Nanobody substitutions against a bacterial 2'-5' RNA ligase family protein

Target, a 2'-5' RNA ligase family protein from candidate-phyla bacteria: MAFAVELALDRESAGAVRALWRRMAEAGIRFMAESGAGPHLSLAIWDRLSIEHAIAEVTTLAAATPPVPVTFTEVRAFGAEVVYLACEPSSRLVELQRLVQARFASFGDGPWEHYKPTAWVPHCTLAMDLGPATAATALAVAATLPLPLSSRLDRMAVVQFRPVRERYSQPLSGR

Starting nanobody (VHH): QVQLQESGGGLVQPGGSLRLSCAASGTISSLIFSGWYRQAPGKERELVASIFASVKPYYAESVEGRFTISRDNVKNTLYLQMNSLKPEDTAMYYCRDRFRGSWGQGTQVTVSS

Backbone model:
Amino acid sequence: MAFAVELALDRESAGAVRALWRRMAEAGIRFMAESGAGPHLSLAIWDRLSIEHAIAEVTTLAAATPPVPVTFTEVRAFGAEVVYLACEPSSRLVELQRLVQARFASFGDGPWEHYKPTAWVPHCTLAMDLGPATAATALAVAATLPLPLSSRLDRMAVVQFRPVRERYSQPLSGR
Amino acid sequence: QVQLQESGGGLVQPGGSLRLSCAASGTISSLIFSGWYRQAPGKERELVASIFASVKPYYAESVEGRFTISRDNVKNTLYLQMNSLKPEDTAMYYCRDRFRGSWGQGTQVTVSS
């Protein structure tokens, strides 16, 4: 079991991603459509996390953070197993990601090392749990999404995965 | 759904080498988000090396330059090449699929002078 702090795509861009997840499922690629996840961008992942402390800190951070603009510009893949939307992160997004890691430093067993600023690849997942044949299908389906896709990341959430369960969510309501 | 089996541990002299293997079985393996951990007696389990897709692999400072993690996509196997072994590397070594949260059973590495 693992935990993420995530930013949710706004209603309109999330709708586009969910529609793409449904087209993936029609082509036999059902993981995202069946996962219970919403369209999101993860700031960090922990193998163990104090949920009570995470909830308190998300409450504070979300109240102080305005929605974060992002533009997803291309479809990329992590090997033959994950297909995702890529973006060039703004300084605001990078600063927020660093702040989350600093504020959460004592809440768990450290974030996954690939979420450190020098290694982080910000993304929105389109398909996962793929093999070579299904990766080719996923890329073809993903190409049907018009790009660039602009979004305002407008909620912060603590999400458990395996299974996916949103434990807490707050709007980004700062000025 | 993912089963992990480590192999390749053993007893080796200081300065020696070992290659650990972790074979994944099940429906589909995503060792694309995976790593090697170790636990010495009386200590907490620690991350040694990890893979996150095509991003540059991570290594703990104590093993950087001596250990190399790699993955064979055809065989669904994760490897740890361990060179210049030291007594401090003595531990049970575990493979993990971080995407699915699965652990292997471990393979013992003992480096004795």

The site mixes acidic and hydrophobic surfaces. In the starting model, target Asp47, Glu81, Glu113 and Asp129 form salt bridges with binder arginines, while target Phe78, Trp112, His114 and Met128 lie against side chains from the binder's CDR loops. Numbering runs sequentially along each chain, without an antibody scheme. Every binding outcome here, like every structure, comes from a prediction and not a measurement. Each round modifies the best design so far, called the reference.

1. L31T, in CDR1, is predicted to be damaging. Binder Leu31 has no consistent contact with the target, yet with the smaller, β-branched threonine the nanobody cannot be placed reliably. The contacts do not explain this result, and leucine stays.

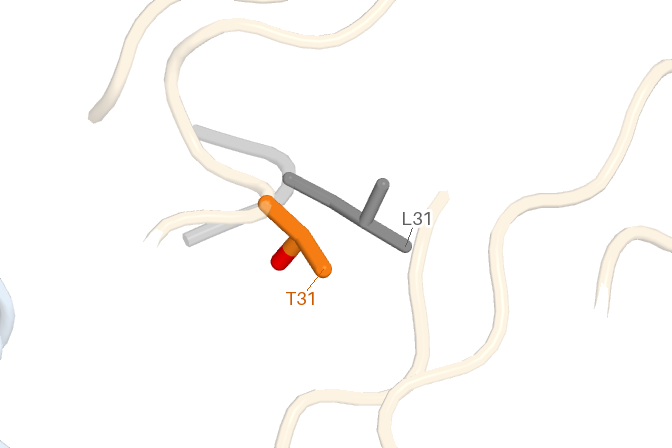
L31T, with no target residue near enough to draw; close-ups show the old side chain in gray, the new in orange and target residues in blue. Throughout, dashed lines are the polar contacts of just the one model drawn; the description keeps to bonds found in a majority of the models.

2. With V55P, in CDR2, computed binding goes down. Binder Val55 rests against target His114, and the variant's binding geometry is uncertain. Proline restricts the backbone and removes an amide hydrogen, so it may distort the loop. Valine is retained.

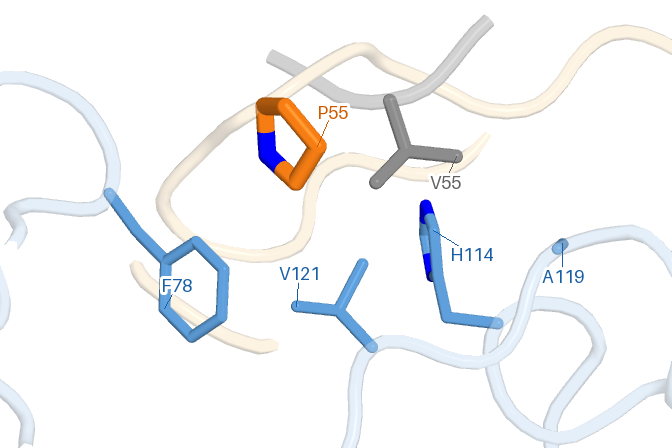
V55P beside target Phe78, His114, Ala119 and Val121.

3. R98F, in CDR3, gives a far poorer predicted binder. Binder Arg98 forms salt bridges with both Asp47 and Glu113 of the target and lies against its Trp112. Phenylalanine cannot pair with either carboxylate, which probably explains why no convincing complex emerges. The reference stands.

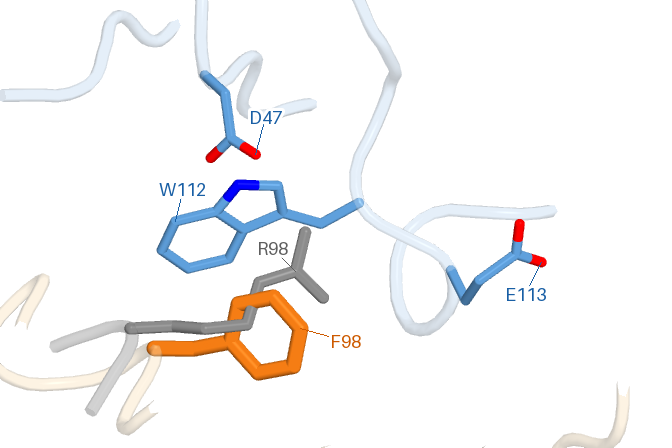
R98F with target Asp47, Trp112 and Glu113.

4. The predicted effect of R98I is strongly negative, and it is dropped. The variant has no dependable placement on the target. Isoleucine is short, branched and uncharged, so it presumably lacks both the reach and the charge that let arginine join two target acids.

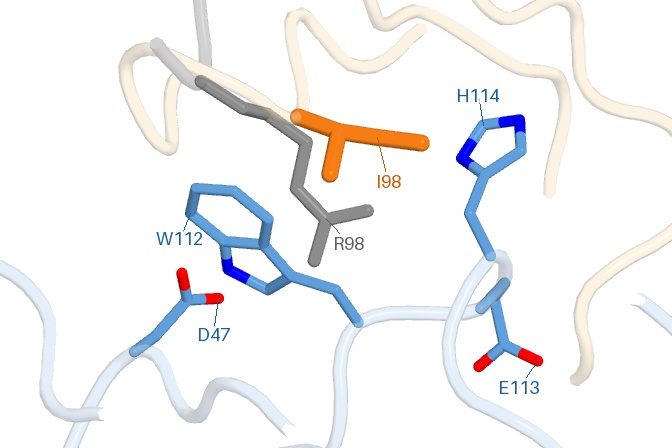
R98I near target Asp47, Trp112, Glu113 and His114.

5. R98T and F99N together are predicted to bind much worse. The pair removes binder Arg98's charge and the Phe99 ring that touches target Phe31 and Met128, leaving the docking unresolved. Either loss could matter, and this round cannot separate them. Neither substitution is kept.

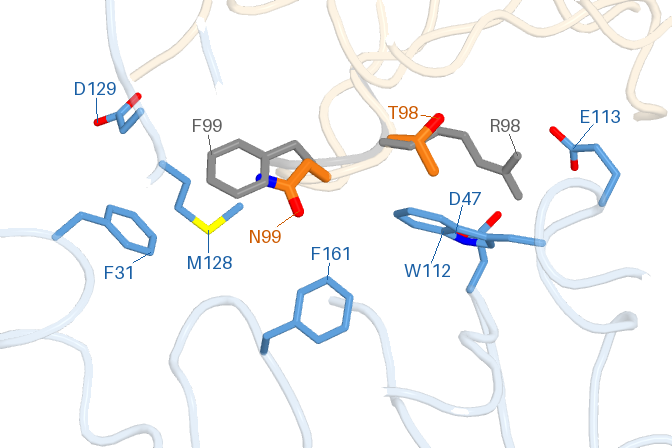
R98T and F99N overlaid on the reference pose, among target Phe31, Asp47, Trp112, Glu113 and Met128.

6. Computed binding falls steeply with R98L. Leucine might mimic the aliphatic stretch of arginine beside target Trp112, but it offers nothing to the neighbouring acids, and no clear binding mode is found. The starting design remains the reference.

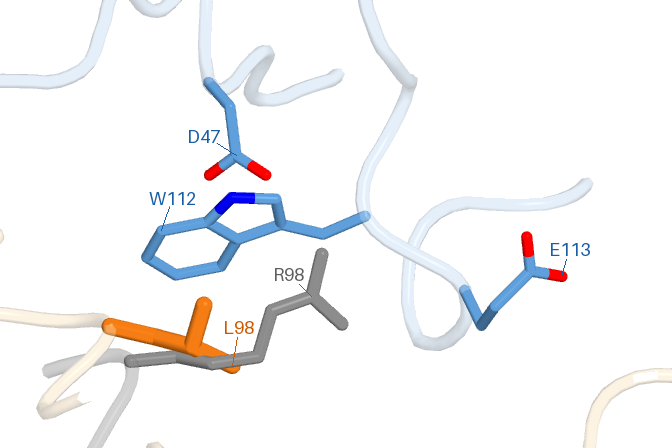
R98L beside target Asp47, Trp112 and Glu113.

7. F99Y is predicted to be advantageous and enters the reference. Tyrosine keeps the ring's contacts with target Phe31 and Met128 and adds target Phe161 and Arg162. Elsewhere, binder Phe33 now meets target Met128, and binder Arg96 sits snugly against target Asp47. The hydroxyl plausibly extends the side chain toward a more polar edge while preserving its hydrophobic packing.

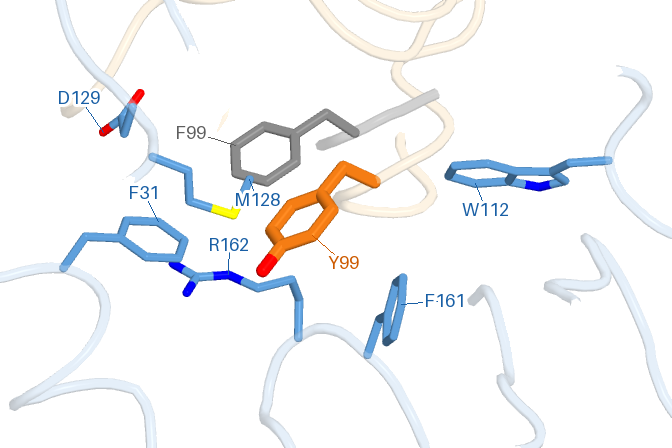
F99Y among target Phe31, Trp112, Met128, Asp129, Phe161 and Arg162.

8. F52S, in CDR2, is predicted to be highly damaging. Binder Phe52 nestles among target Phe78, Trp112, His114 and Tyr115, whereas the serine variant cannot be positioned with confidence. Such a small polar side chain probably leaves this aromatic cluster unfilled. Phenylalanine stays.

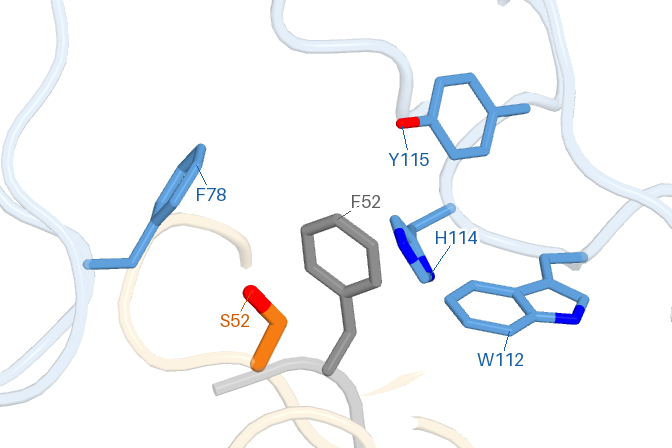
F52S with target Phe78, Trp112, His114 and Tyr115.

9. R98F, now alongside binder Tyr99, is again predicted to bind far worse and is discarded. Arginine still bridges target Asp47 and Glu113 in the reference, and without it the complex is ill defined. The extra tyrosine contacts apparently cannot compensate.

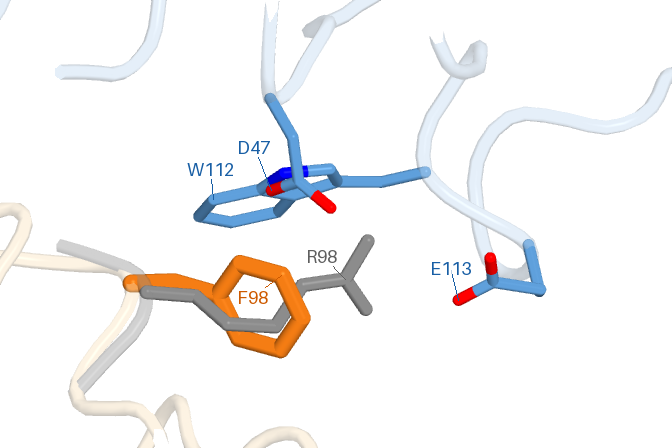
R98F overlaid on the reference pose, with target Asp47, Trp112 and Glu113.

10. F33S, in CDR1, is predicted to be tolerated, with essentially no change. Serine keeps the contact with target Trp112 but loses target Met128. Binder Tyr99 gains a backbone-to-backbone hydrogen bond with target Ala2 and a contact with target Trp112, while leaving target Phe31. Binder Phe52 loses target Trp112 and Tyr115. Gains and losses seem to cancel, and the reference keeps Phe33.

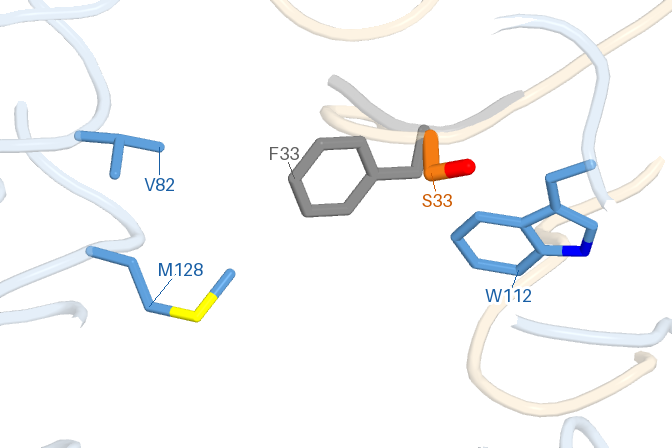
F33S near target Val82, Trp112 and Met128.

11. R98L on the Tyr99 reference makes a much poorer predicted binder. As in round 6, a neutral side chain replaces the partner of target Asp47 and Glu113, and the model yields no trustworthy arrangement. Lost charge pairing remains the likely cause, and arginine stays.

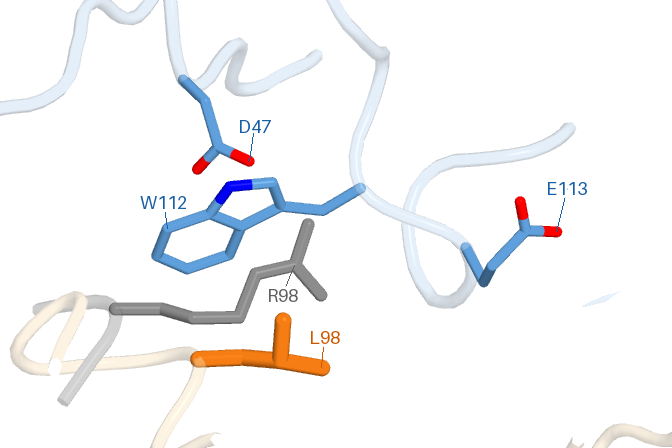
R98L with target Asp47, Trp112 and Glu113.

12. With R100S, in CDR3, computed binding goes up. Binder Arg100 forms a salt bridge with target Asp129 but also presses against target Arg162, bringing two positive charges together. Serine gives up the bridge and has a backbone hydrogen bond with that target arginine. Relief of repulsion may outweigh the lost ion pair. Ser100 is carried forward.

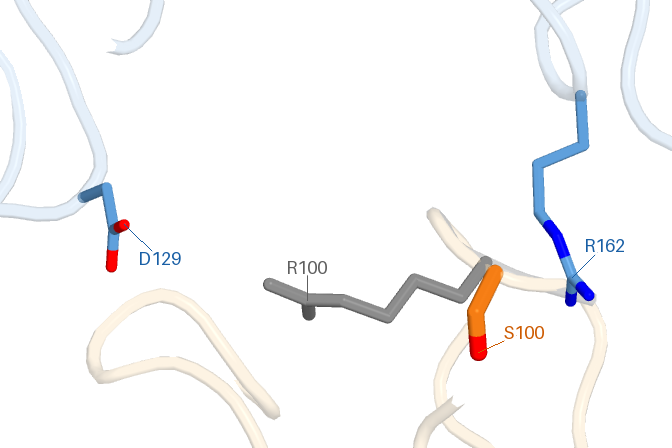
R100S beside target Asp129 and Arg162.

13. F33S combined with D97E is predicted to bind better, and both join the reference. Binder Ser33 again keeps target Trp112 and loses Met128, while CDR3 position 97 has no persistent target contact as either acid. Binder Ile32 gains target Met128, binder Ala53 gains target Glu81, and binder Tyr99 pairs its backbone with target Ala2. Binder Phe52 loses target Trp112 and Tyr115, and binder Val55 loses target His114. The loops appear to resettle, but neither substitution can take the credit: D97E is untested alone, and F33S was neutral in a design that still had Arg100.

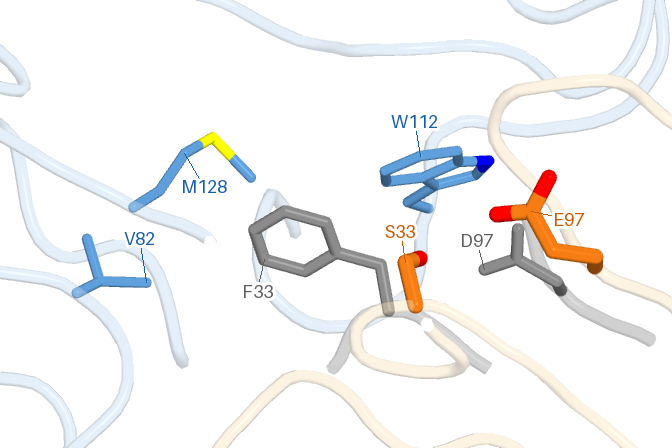
F33S and D97E, with target Val82, Trp112 and Met128.

14. R98W has a large negative predicted effect and is not adopted. Binder Arg98 still contacts target Asp47, Glu113 and Trp112, whereas the tryptophan variant's placement is doubtful. Even a large ring with a hydrogen-bond donor seems unable to stand in for the positive charge.

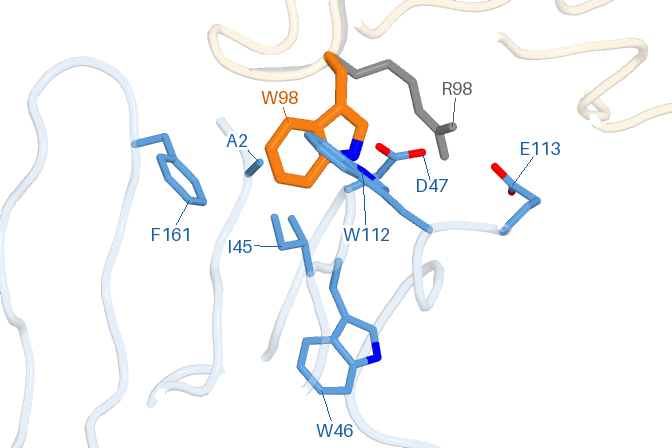
R98W overlaid on the reference pose, near target Trp46, Asp47, Trp112, Glu113 and Phe161.

15. I28D, in CDR1, leaves computed binding about level. Binder Ile28 only grazes target Arg162. Aspartate makes fuller contact with it, but no salt bridge appears despite the opposite charges. The position may be too peripheral to matter much, and isoleucine is retained.

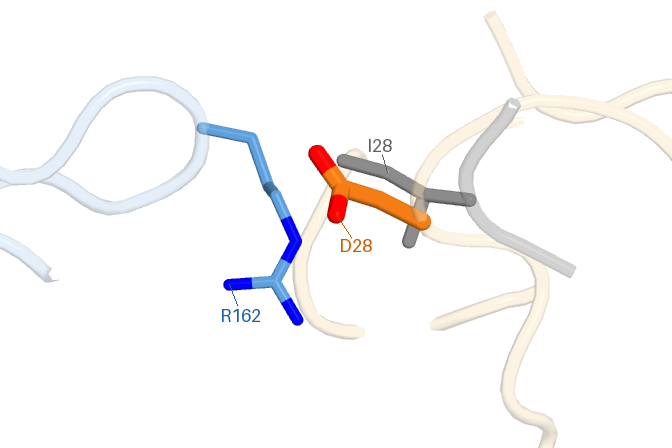
I28D beside target Arg162.

16. F52R is predicted to bind far worse. Binder Phe52 now lies against target Phe78 and His114, and with arginine the model finds no reliable fit. Since both small serine and long arginine do badly here, the patch probably favors a hydrophobic ring. The reference is unchanged.

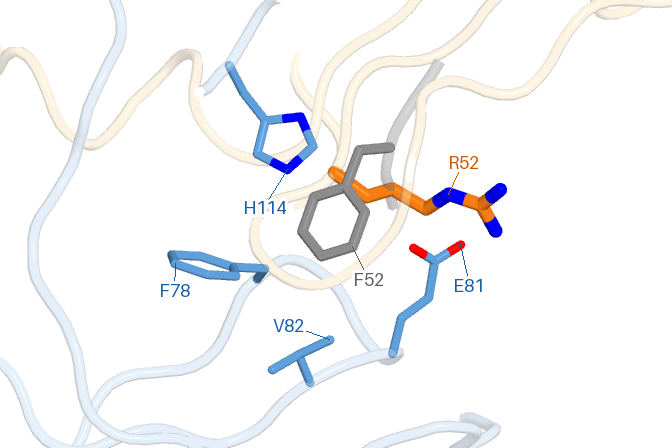
F52R among target Phe78, Glu81, Val82 and His114.

The best design overall comes from round 13, carries F33S, D97E, F99Y and R100S, and is predicted to bind far better than the start, with a confidently modelled interface.

Final sequence: QVQLQESGGGLVQPGGSLRLSCAASGTISSLISSGWYRQAPGKERELVASIFASVKPYYAESVEGRFTISRDNVKNTLYLQMNSLKPEDTAMYYCRERYSGSWGQGTQVTVSS

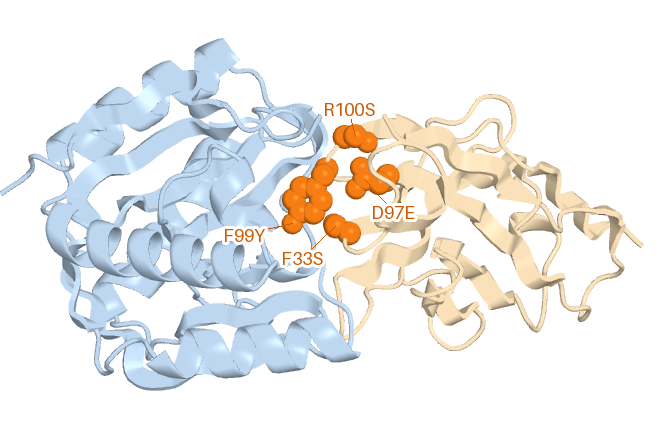
The whole final complex, with the target pale blue, the binder pale orange and side chains that differ from the start as orange spheres.

For this target, the predictions favor two anchors on the binder: an arginine at 98 spanning target Asp47 and Glu113, and a phenylalanine at 52 against target Phe78 and His114. At binder position 99 they prefer tyrosine to phenylalanine, and in the final model its ring meets target Trp112, Met128, Phe161 and Arg162. At 100 they prefer small, neutral serine, and the backbones of binder residues 99 and 100 hydrogen-bond to target Ala2 and Met1, respectively. Binder position 33 can be small, with serine favored in the design that also has Glu97 and Ser100.

Polar contacts surround these anchors in the model, though no round tests them. Binder Arg96 and Tyr37 engage target Asp47, binder Arg71 and Asn73 engage target Glu81, and binder Ser50 and Ser30 engage target Glu113 and Asp129, respectively.

The predictions argue against neutral replacements for binder Arg98, serine or arginine at 52, proline at 55 and threonine at 31. They favor positive charge where it sits between target acids, and disfavor it at binder position 100, where it also crowds target Arg162.